Engineer: The target is a VOC family protein from Actinomycetes, possibly just one domain of it: MIPFDTPDPRRLARWWADRLGAEVVLDADGFFCILAVPGWSTNLGFQLVESPTAGKNRVHLDLGWDEGQEREQGVAAWVDAGAEHLGQRGEADFHWDTFADPDGNQFCISSAH

The starting binder is a nanobody, with both chains numbered sequentially: QVQLQESGGGLVQAGGSLRLSCAASGNTSGIRVMGWYRQAPGKEREFVAAINDEDNTHYADSVKGRFTISRDNAKNTVYLQMNSLKPEDTAVYYCASLDLGYWGQGTQVTVSS

Predicted starting complex, target first:
């Protein structure tokens, strides 16, 4: 399991469930939530922490665009859902986009190509 | 794999106390979040209390101030101290590893008026 510390486990778990097409499979009265993501070998966890550590997260998710997803359309959909787009990054033959989730956790989305 | 065994249930008069124990065995190194749920006849299983690996605790409103969850890592055991018991606390109490999805067989608690 990959746990997130969050002041609102239900809100953050629901947001990620929508974005990843996943289900909240456990909700311990808002103290702890578990998200089962289709095709992943591990779950996401969301643990109640009233004051999570501030600043850039030291570990972040590295996701892929859905097969056939056009990048600009994908970026717009994530922003419309509440992600903050921090920019496109990369080197000559490999690029990715960096985002922040509603809690400020940074993550990346890249193509397999 | 994890095995969970509850003990300490029984019959007690209203206003009395009981202490439930949950002993974990097997591959317990991955357990992060332990909890207690209860189920009365004809009702859905409901959250009672949880404790995580940093000793943060959470309680359902119906038991707050009366019940205390704790753990002893040396014994791989989680406890539920139940004080000021009421007839509405009558249920089968289940211990669970919430993050791993393991459940015990349950222990009956009956509170007589």
């Amino acid at each position: 399991m990959i746990p997130f510390d969050t002041p609102d486990p239900r809100r953050l778990a629901r947001w990620w469930a929508d974005r990843l097409g996943a289900e909240v499979v456990l909700d311990a009265d808002g103290f702890f939530c578990i998200l089962a993501v289709p095709g992943w070998s591990t779950n996401l966890g969301f643990q109640l922490v009233e004051s999570p550590t501030a600043g850039k997260n030291r570990v972040h998710l590295d996701l892929g665009w859905d097969e056939g997803q056009e990048r600009e359309q994908g970026v717009a959909a994530w922003v419309d859902a509440g992600a903050e787009h921090l920019g496109q990054r990369g080197e000559a033959d490999f690029h990715w986009d960096t985002f922040a989730d509603p809690d400020g956790n940074q993550f990346c989305i890249s193509s397999a190509h | 794999q994890v095995q969970l065994q509850e003990s300490g249930g029984g019959l007690v008069q209203a206003g009395g106390s009981l202490r439930l124990s949950c002993a974990a065995s097997g591959n317990t190194s991955g357990i992060r979040v332990m909890g207690w749920y209860r189920q009365a006849p004809g009702k859905e299983r409901e959250f009672v209390a949880a404790i995580n690996d940093e000793d943060n605790t959470h309680y359902a409103d119906s038991v707050k101030g009366r019940f205390t969850i704790s753990r002893d890592n040396a014994k791989n055991t989680v406890y539920l101290q139940m004080n000021s018991l009421k007839p509405e606390d009558t249920a089968v109490y289940y211990c669970a590893s919430l993050d791993l999805g393991y459940w015990g067989q349950g222990t009956q608690v009956t509170v007589s008026s």

Analyst: Every structure and outcome here is computed rather than measured, with effects on binding inferred from models of the complex.

Engineer: What happens with I to L at position 51, in the binder's CDR2?

Analyst: It ranks about the same, so the starting sequence remains the working design. Both side chains only graze the target's F31, and rearranging a hydrophobic branch at the fringe probably matters little.

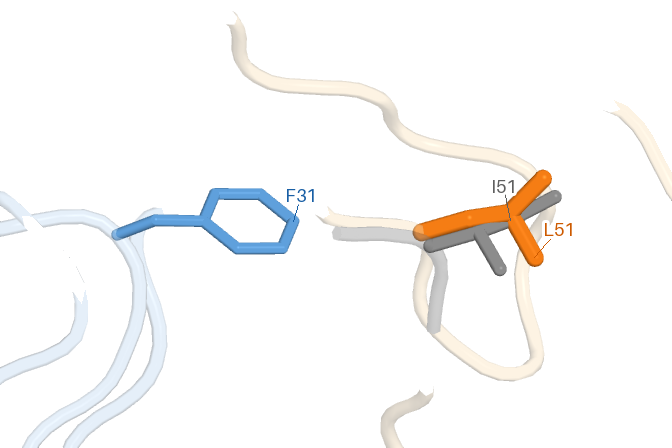
I to L at binder position 51 near the target's F31, with the old side chain gray, the new one orange and target residues blue. In every panel, a dashed line is a polar contact in that particular model; the discussion ignores those that don't recur across predictions.

Engineer: And N to S at position 56, in the same loop?

Analyst: The modelled interface is essentially unchanged, and N56 stays. Serine rests against the target's F31 as asparagine does, which suggests this contact doesn't need the amide.

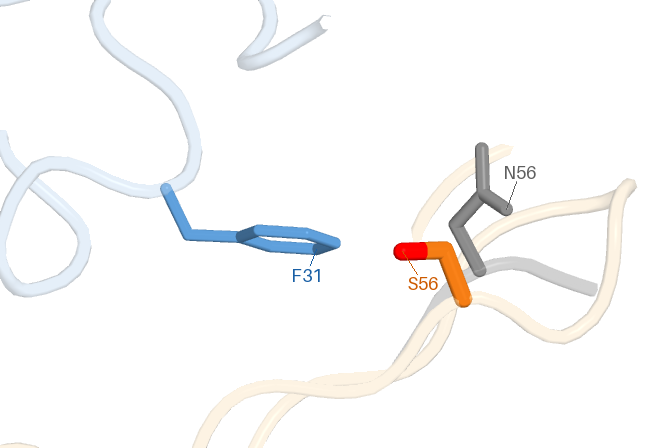
N to S at binder position 56, beside the target's F31.

Engineer: Take V to P at position 33, N to V at 52 and D to Q at 99.

Analyst: That variant ranks far lower. Originally, the binder's V33 in CDR1 and D99 in CDR3 lie against the target's F32, while N52 meets its F31. Afterwards there is no reliable placement on the target. Proline may distort the backbone, but the three effects can't be separated.

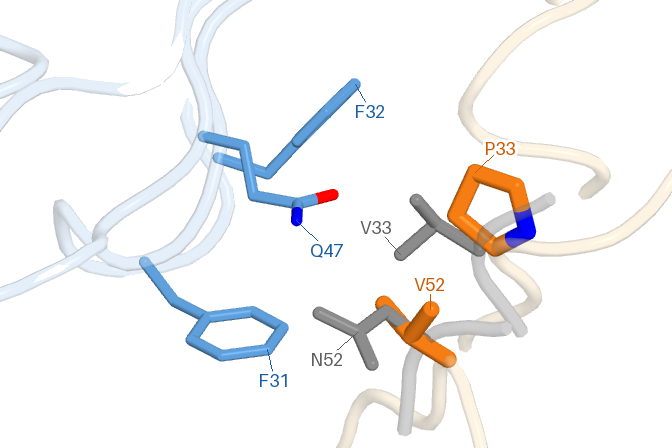
N to V at binder position 52 and V to P at 33, with the target's F31, F32 and Q47.

Engineer: What about A to L at position 50, in CDR2?

Analyst: This is expected to hurt. Alanine sits snugly against the target's F31, whereas leucine only brushes A28, F31 and F32. The binder's N52 and N56 lose their packing on F31, and H58 loses its hydrogen bond to the target's D29 backbone. New contacts form, including the binder's framework F47 against F31, but its E54 also nears the target's like-charged D5. The extra bulk seems to shift the whole fit.

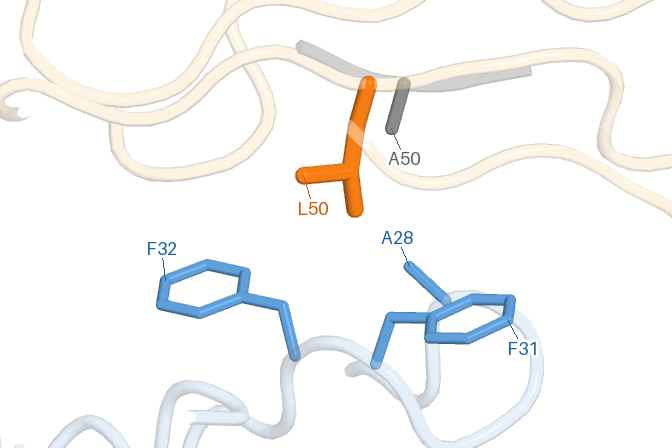
A to L at binder position 50, with the target's A28, F31 and F32.

Engineer: Suppose we pair R to F at position 32 with H to L at 58.

Analyst: The modelled interface deteriorates sharply, leaving no dependable pose. The binder's R32 only skims the target's M1, P3 and Q47. H58, however, hydrogen-bonds to both the backbone and side chain of the target's D29, and leans on D29 and F31. Leucine's side chain cannot make those bonds, a plausible cause, though neither change is tested alone.

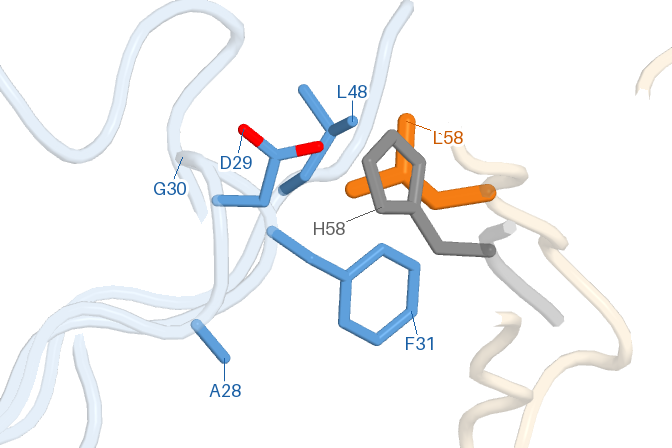
H to L at binder position 58, with target residues including D29 and F31.

Engineer: How about N to D at position 52, T to S at 57 and L to I at 98?

Analyst: Predicted binding is much weaker. Beforehand, N52 packs against the target's F31, T57 grazes it, and L98 in CDR3 lightly touches the target's L26, A28 and I34. The variant can't be placed with confidence. A negative charge beside an aromatic ring could be unfavorable, as could the altered branching at 98.

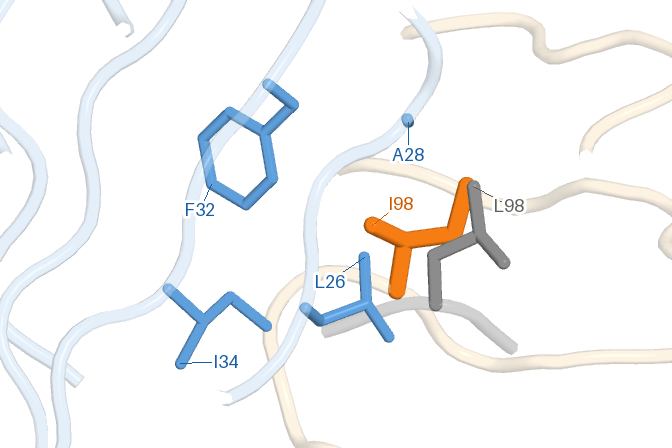
L to I at binder position 98, with the target's L26, A28, F32 and I34.

Engineer: What do R to G at position 32, N to T at 56 and D to P at 99 do together?

Analyst: They rank far lower. R32 is peripheral, while N56 and D99 contact the target's F31 and F32 respectively, and no credible pose survives their replacement. Glycine loosens a backbone and proline constrains it, so CDR1 and CDR3 may both change shape.

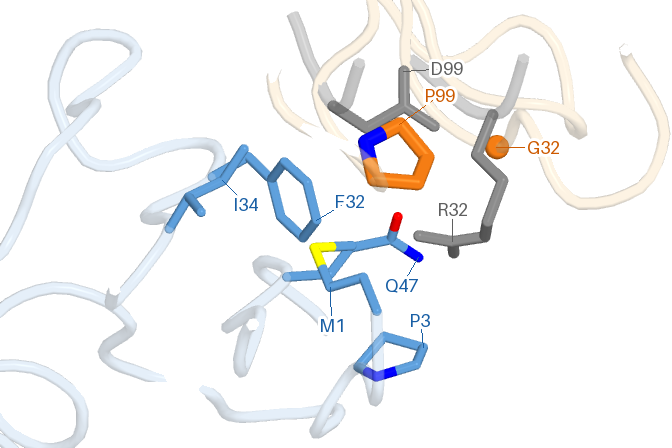
D to P at binder position 99 and R to G at 32, with the target's M1, P3, F32, I34 and Q47.

Engineer: And T to I at position 57 with D to S at 99?

Analyst: The pair is expected to hurt. Isoleucine grazes the target's F31 as threonine does, and serine keeps aspartate's packing against its F32. The contacts don't explain the drop.

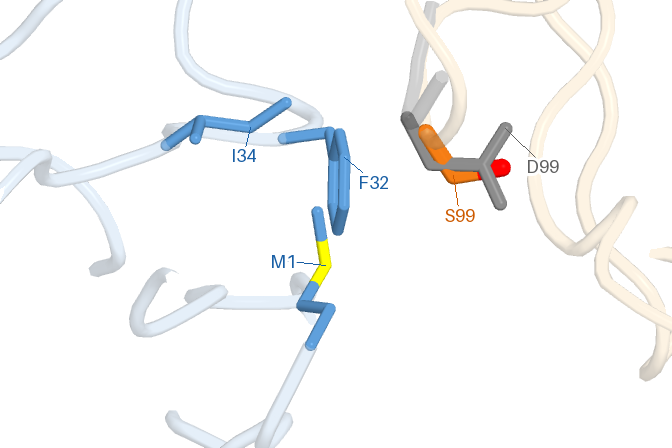
D to S at binder position 99, with the target's M1, F32 and I34.

Engineer: What does L to V at position 98 do by itself?

Analyst: It is predicted to bind more weakly. Leucine reaches just far enough to touch the target's L26, A28 and I34, and with valine the pose becomes uncertain. Valine is shorter and, like the earlier isoleucine, branches next to the backbone, so leucine's shape may matter despite its light contact.

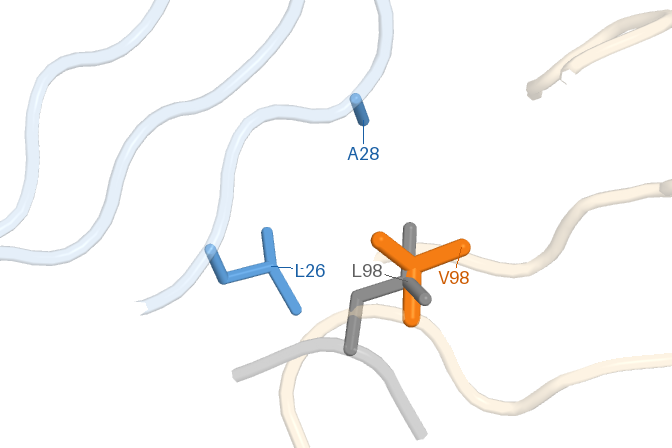
L to V at binder position 98, near the target's L26 and A28.

Engineer: Consider A to P at position 50 and Y to G at 59.

Analyst: The modelled interface deteriorates severely. A50 normally presses on the target's F31 and Y59 brushes its D29, but this variant has no trustworthy pose. Either change could disturb the backbone supporting CDR2.

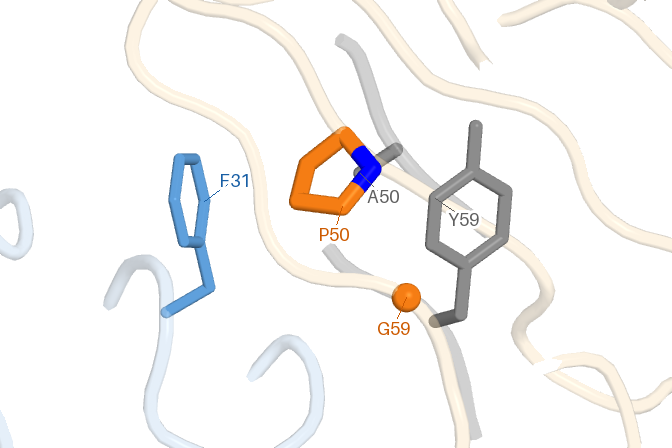
A to P at binder position 50 and Y to G at 59, with the target's F31.

Engineer: What about A to G at position 50 with H to V at 58?

Analyst: This ranks far lower, again without a convincing placement, so the starting sequence is still the working design. Glycine removes the methyl group that meets the target's F31, and valine can't reproduce histidine's hydrogen bonds to its D29. Both losses may contribute.

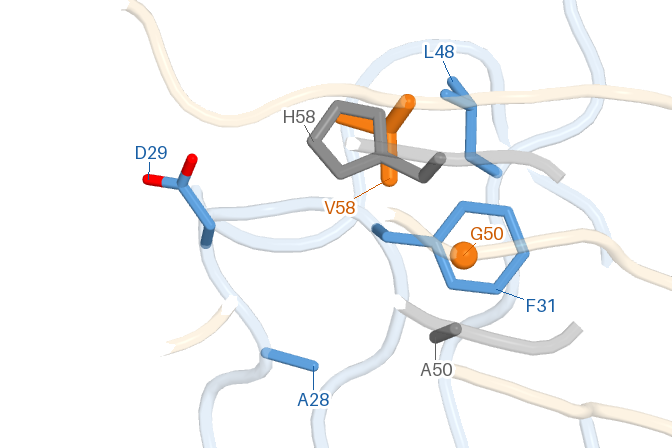
H to V at binder position 58 and A to G at 50, with the target's A28, D29, F31 and L48.

Engineer: How does V to R at position 33 fare with N to F at 56?

Analyst: It ranks higher and becomes the working design. Arginine preserves valine's packing on the target's F32 and adds a hydrogen bond to its Q47, as suits a long chain with a polar tip. F56 touches the target's F31 more lightly than asparagine did, and D99 loses its packing on F32. The contacts point to R33 as the source of the gain, but it isn't isolated.

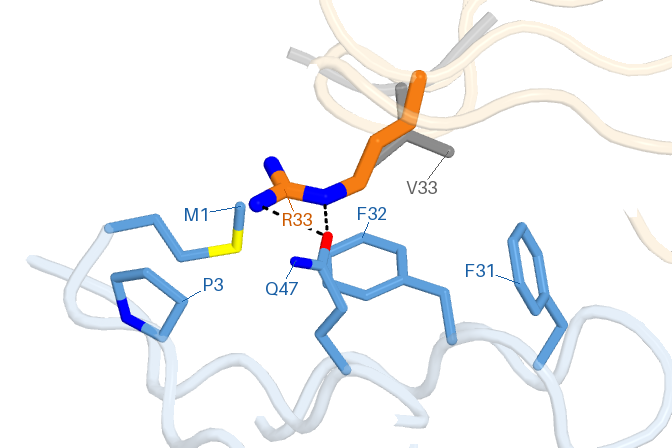
V to R at binder position 33, with target residues including F32 and Q47.

Engineer: From there, take R to F at position 33 and F to Y at 56.

Analyst: Predicted binding weakens greatly, and the pose is no longer reliable. Phenylalanine can't supply arginine's hydrogen bond to the target's Q47, and its rigid ring may fit poorly against the target's F32. Position 56 only grazed F31, making it the less likely cause.

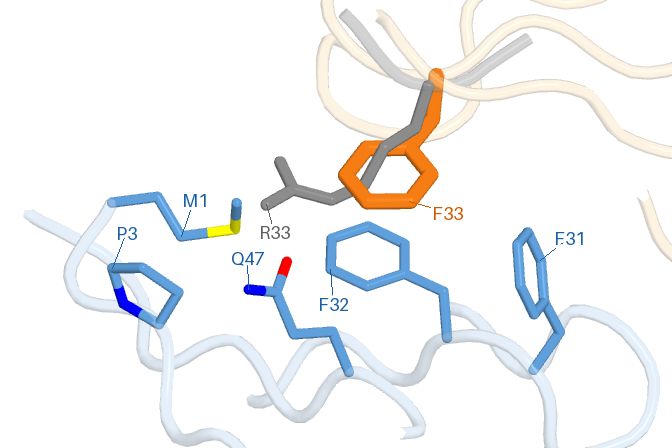
R to F at binder position 33, with target residues including F32 and Q47.

Engineer: And G to M at position 101, in CDR3?

Analyst: That is predicted to bind more tightly, and M101 joins the working design. Glycine makes no consistent contact, while methionine settles against the target's V25, L26 and I34. This is a single change, and the likely reason for the gain is that a flexible, nonpolar side chain covers a hydrophobic patch on the target's strands.

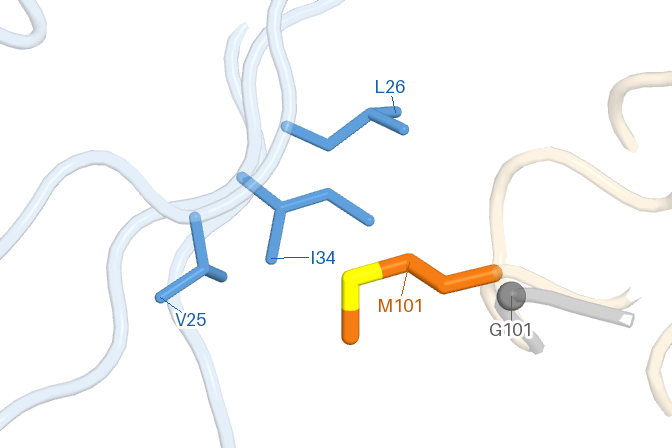
G to M at binder position 101, with the target's V25, L26 and I34.

Engineer: What follows from Y to N at position 59 and D to N at 99?

Analyst: The ranking holds about level, so neither is kept. Position 59 still brushes the target's D29. N99 packs on the target's M1, where aspartate only skimmed M1 and I34. The binder's L98 and W103 gain packing on the target's L26, while L98 loses it on A28, and these shifts may cancel.

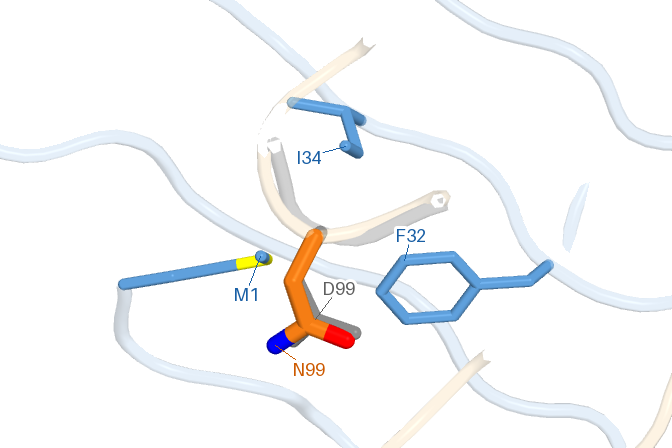
D to N at binder position 99, with the target's M1, F32 and I34.

Engineer: Take I to M at position 51, F to A at 56 and T to G at 57.

Analyst: They make no appreciable difference, and the working design stands. All three positions barely reach the target's F31, before or after. Even removing the ring at 56 is tolerated here, which fits R33 being the more useful of that earlier pair.

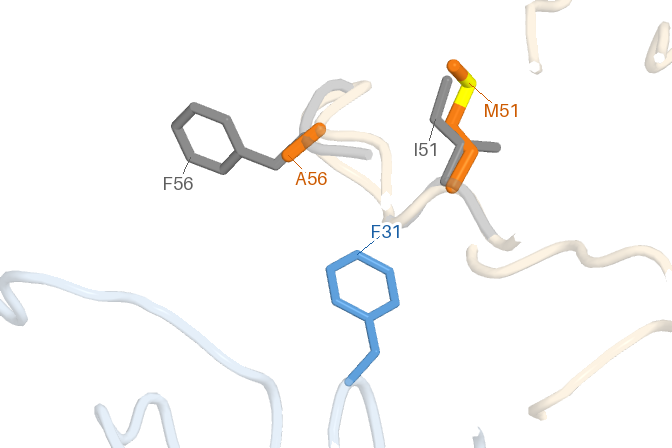
I to M at binder position 51 and F to A at 56, near the target's F31.

Engineer: How about A to V at position 50, N to Y at 52 and T to D at 57?

Analyst: That variant ranks far lower. Y52 keeps asparagine's packing on the target's F31 and Q47, adding F32 and a hydrogen bond to the F31 backbone. But V50 only grazes F31, D57 loses touch with it, and H58 loses its bond to the target's D29 backbone. L98 also trades the target's A28 for L26. The loosening at 50 and 58 echoes leucine at 50, suggesting that bulk there again upsets the fit.

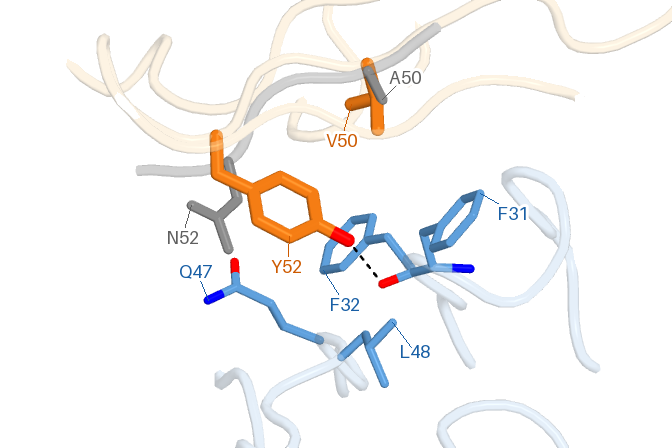
N to Y at binder position 52 and A to V at 50, with the target's F31, F32, Q47 and L48.

Engineer: And H to R at position 58 with D to T at 99?

Analyst: The modelled interface deteriorates. Arginine keeps the bond to the target's D29 backbone and the contact with F31, and forms a salt bridge with D29, but loses histidine's packing on that residue. T99 skims the target's M1 and I34, as aspartate does. Histidine's compact ring may simply fit better, although a cost from threonine can't be excluded.

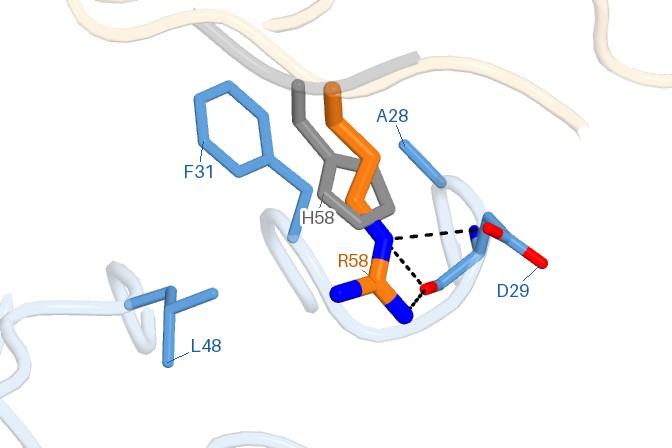
H to R at binder position 58, with the target's A28, D29, F31 and L48.

Engineer: What about R to L at position 32, D to V at 53 and Y to L at 59?

Analyst: These are expected to help, and all three enter the working design. Position 32 has no lasting target contact either way, and L59 brushes the target's D29 as tyrosine did. V53 actually gives up aspartate's hydrogen bond to the target's Q47. The contacts don't account for the gain.

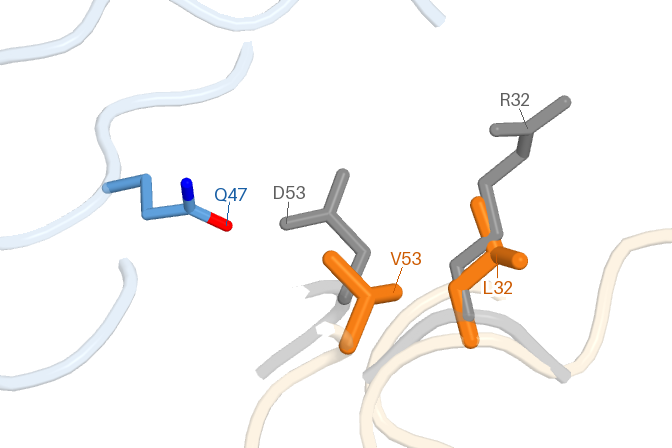
D to V at binder position 53 and R to L at 32, with the target's Q47.

Engineer: Which design is best overall?

Analyst: That last variant, which carries L32, R33, V53, F56, L59 and M101. It ranks far above the start, with moderate confidence in its predicted interface: QVQLQESGGGLVQAGGSLRLSCAASGNTSGILRMGWYRQAPGKEREFVAAINVEDFTHLADSVKGRFTISRDNAKNTVYLQMNSLKPEDTAVYYCASLDLMYWGQGTQVTVSS

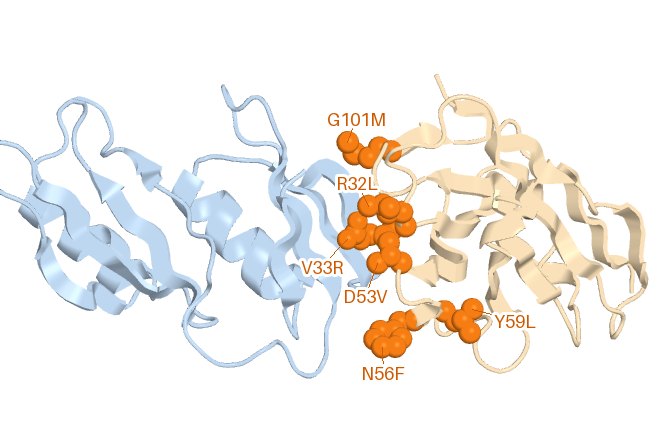
The final complex, with the target pale blue, the binder pale orange and side chains that differ from the start as orange spheres.

Engineer: So what does this target want from a binder?

Analyst: The predictions favor hydrophobic coverage with well-placed hydrogen bonds. Around the target's D29 and F31, they favor a small alanine at binder position 50, asparagine at 52 and a hydrogen-bonding histidine at 58, with the framework's F47 against the target's A28 and D29. At 33 they favor arginine, which lies on the target's F32 and bonds to its Q47. In CDR3, they favor leucine at 98 against the target's L26, A28 and F32, and methionine at 101 over V25, L26 and I34, while D99 rests on M1. Binder positions 51 and 56 look tolerant.

The predictions argue most directly against more bulk at 50 and a shorter side chain at 98. Replacing H58 or introducing proline at the interface also looks risky, although that evidence comes only from combined changes.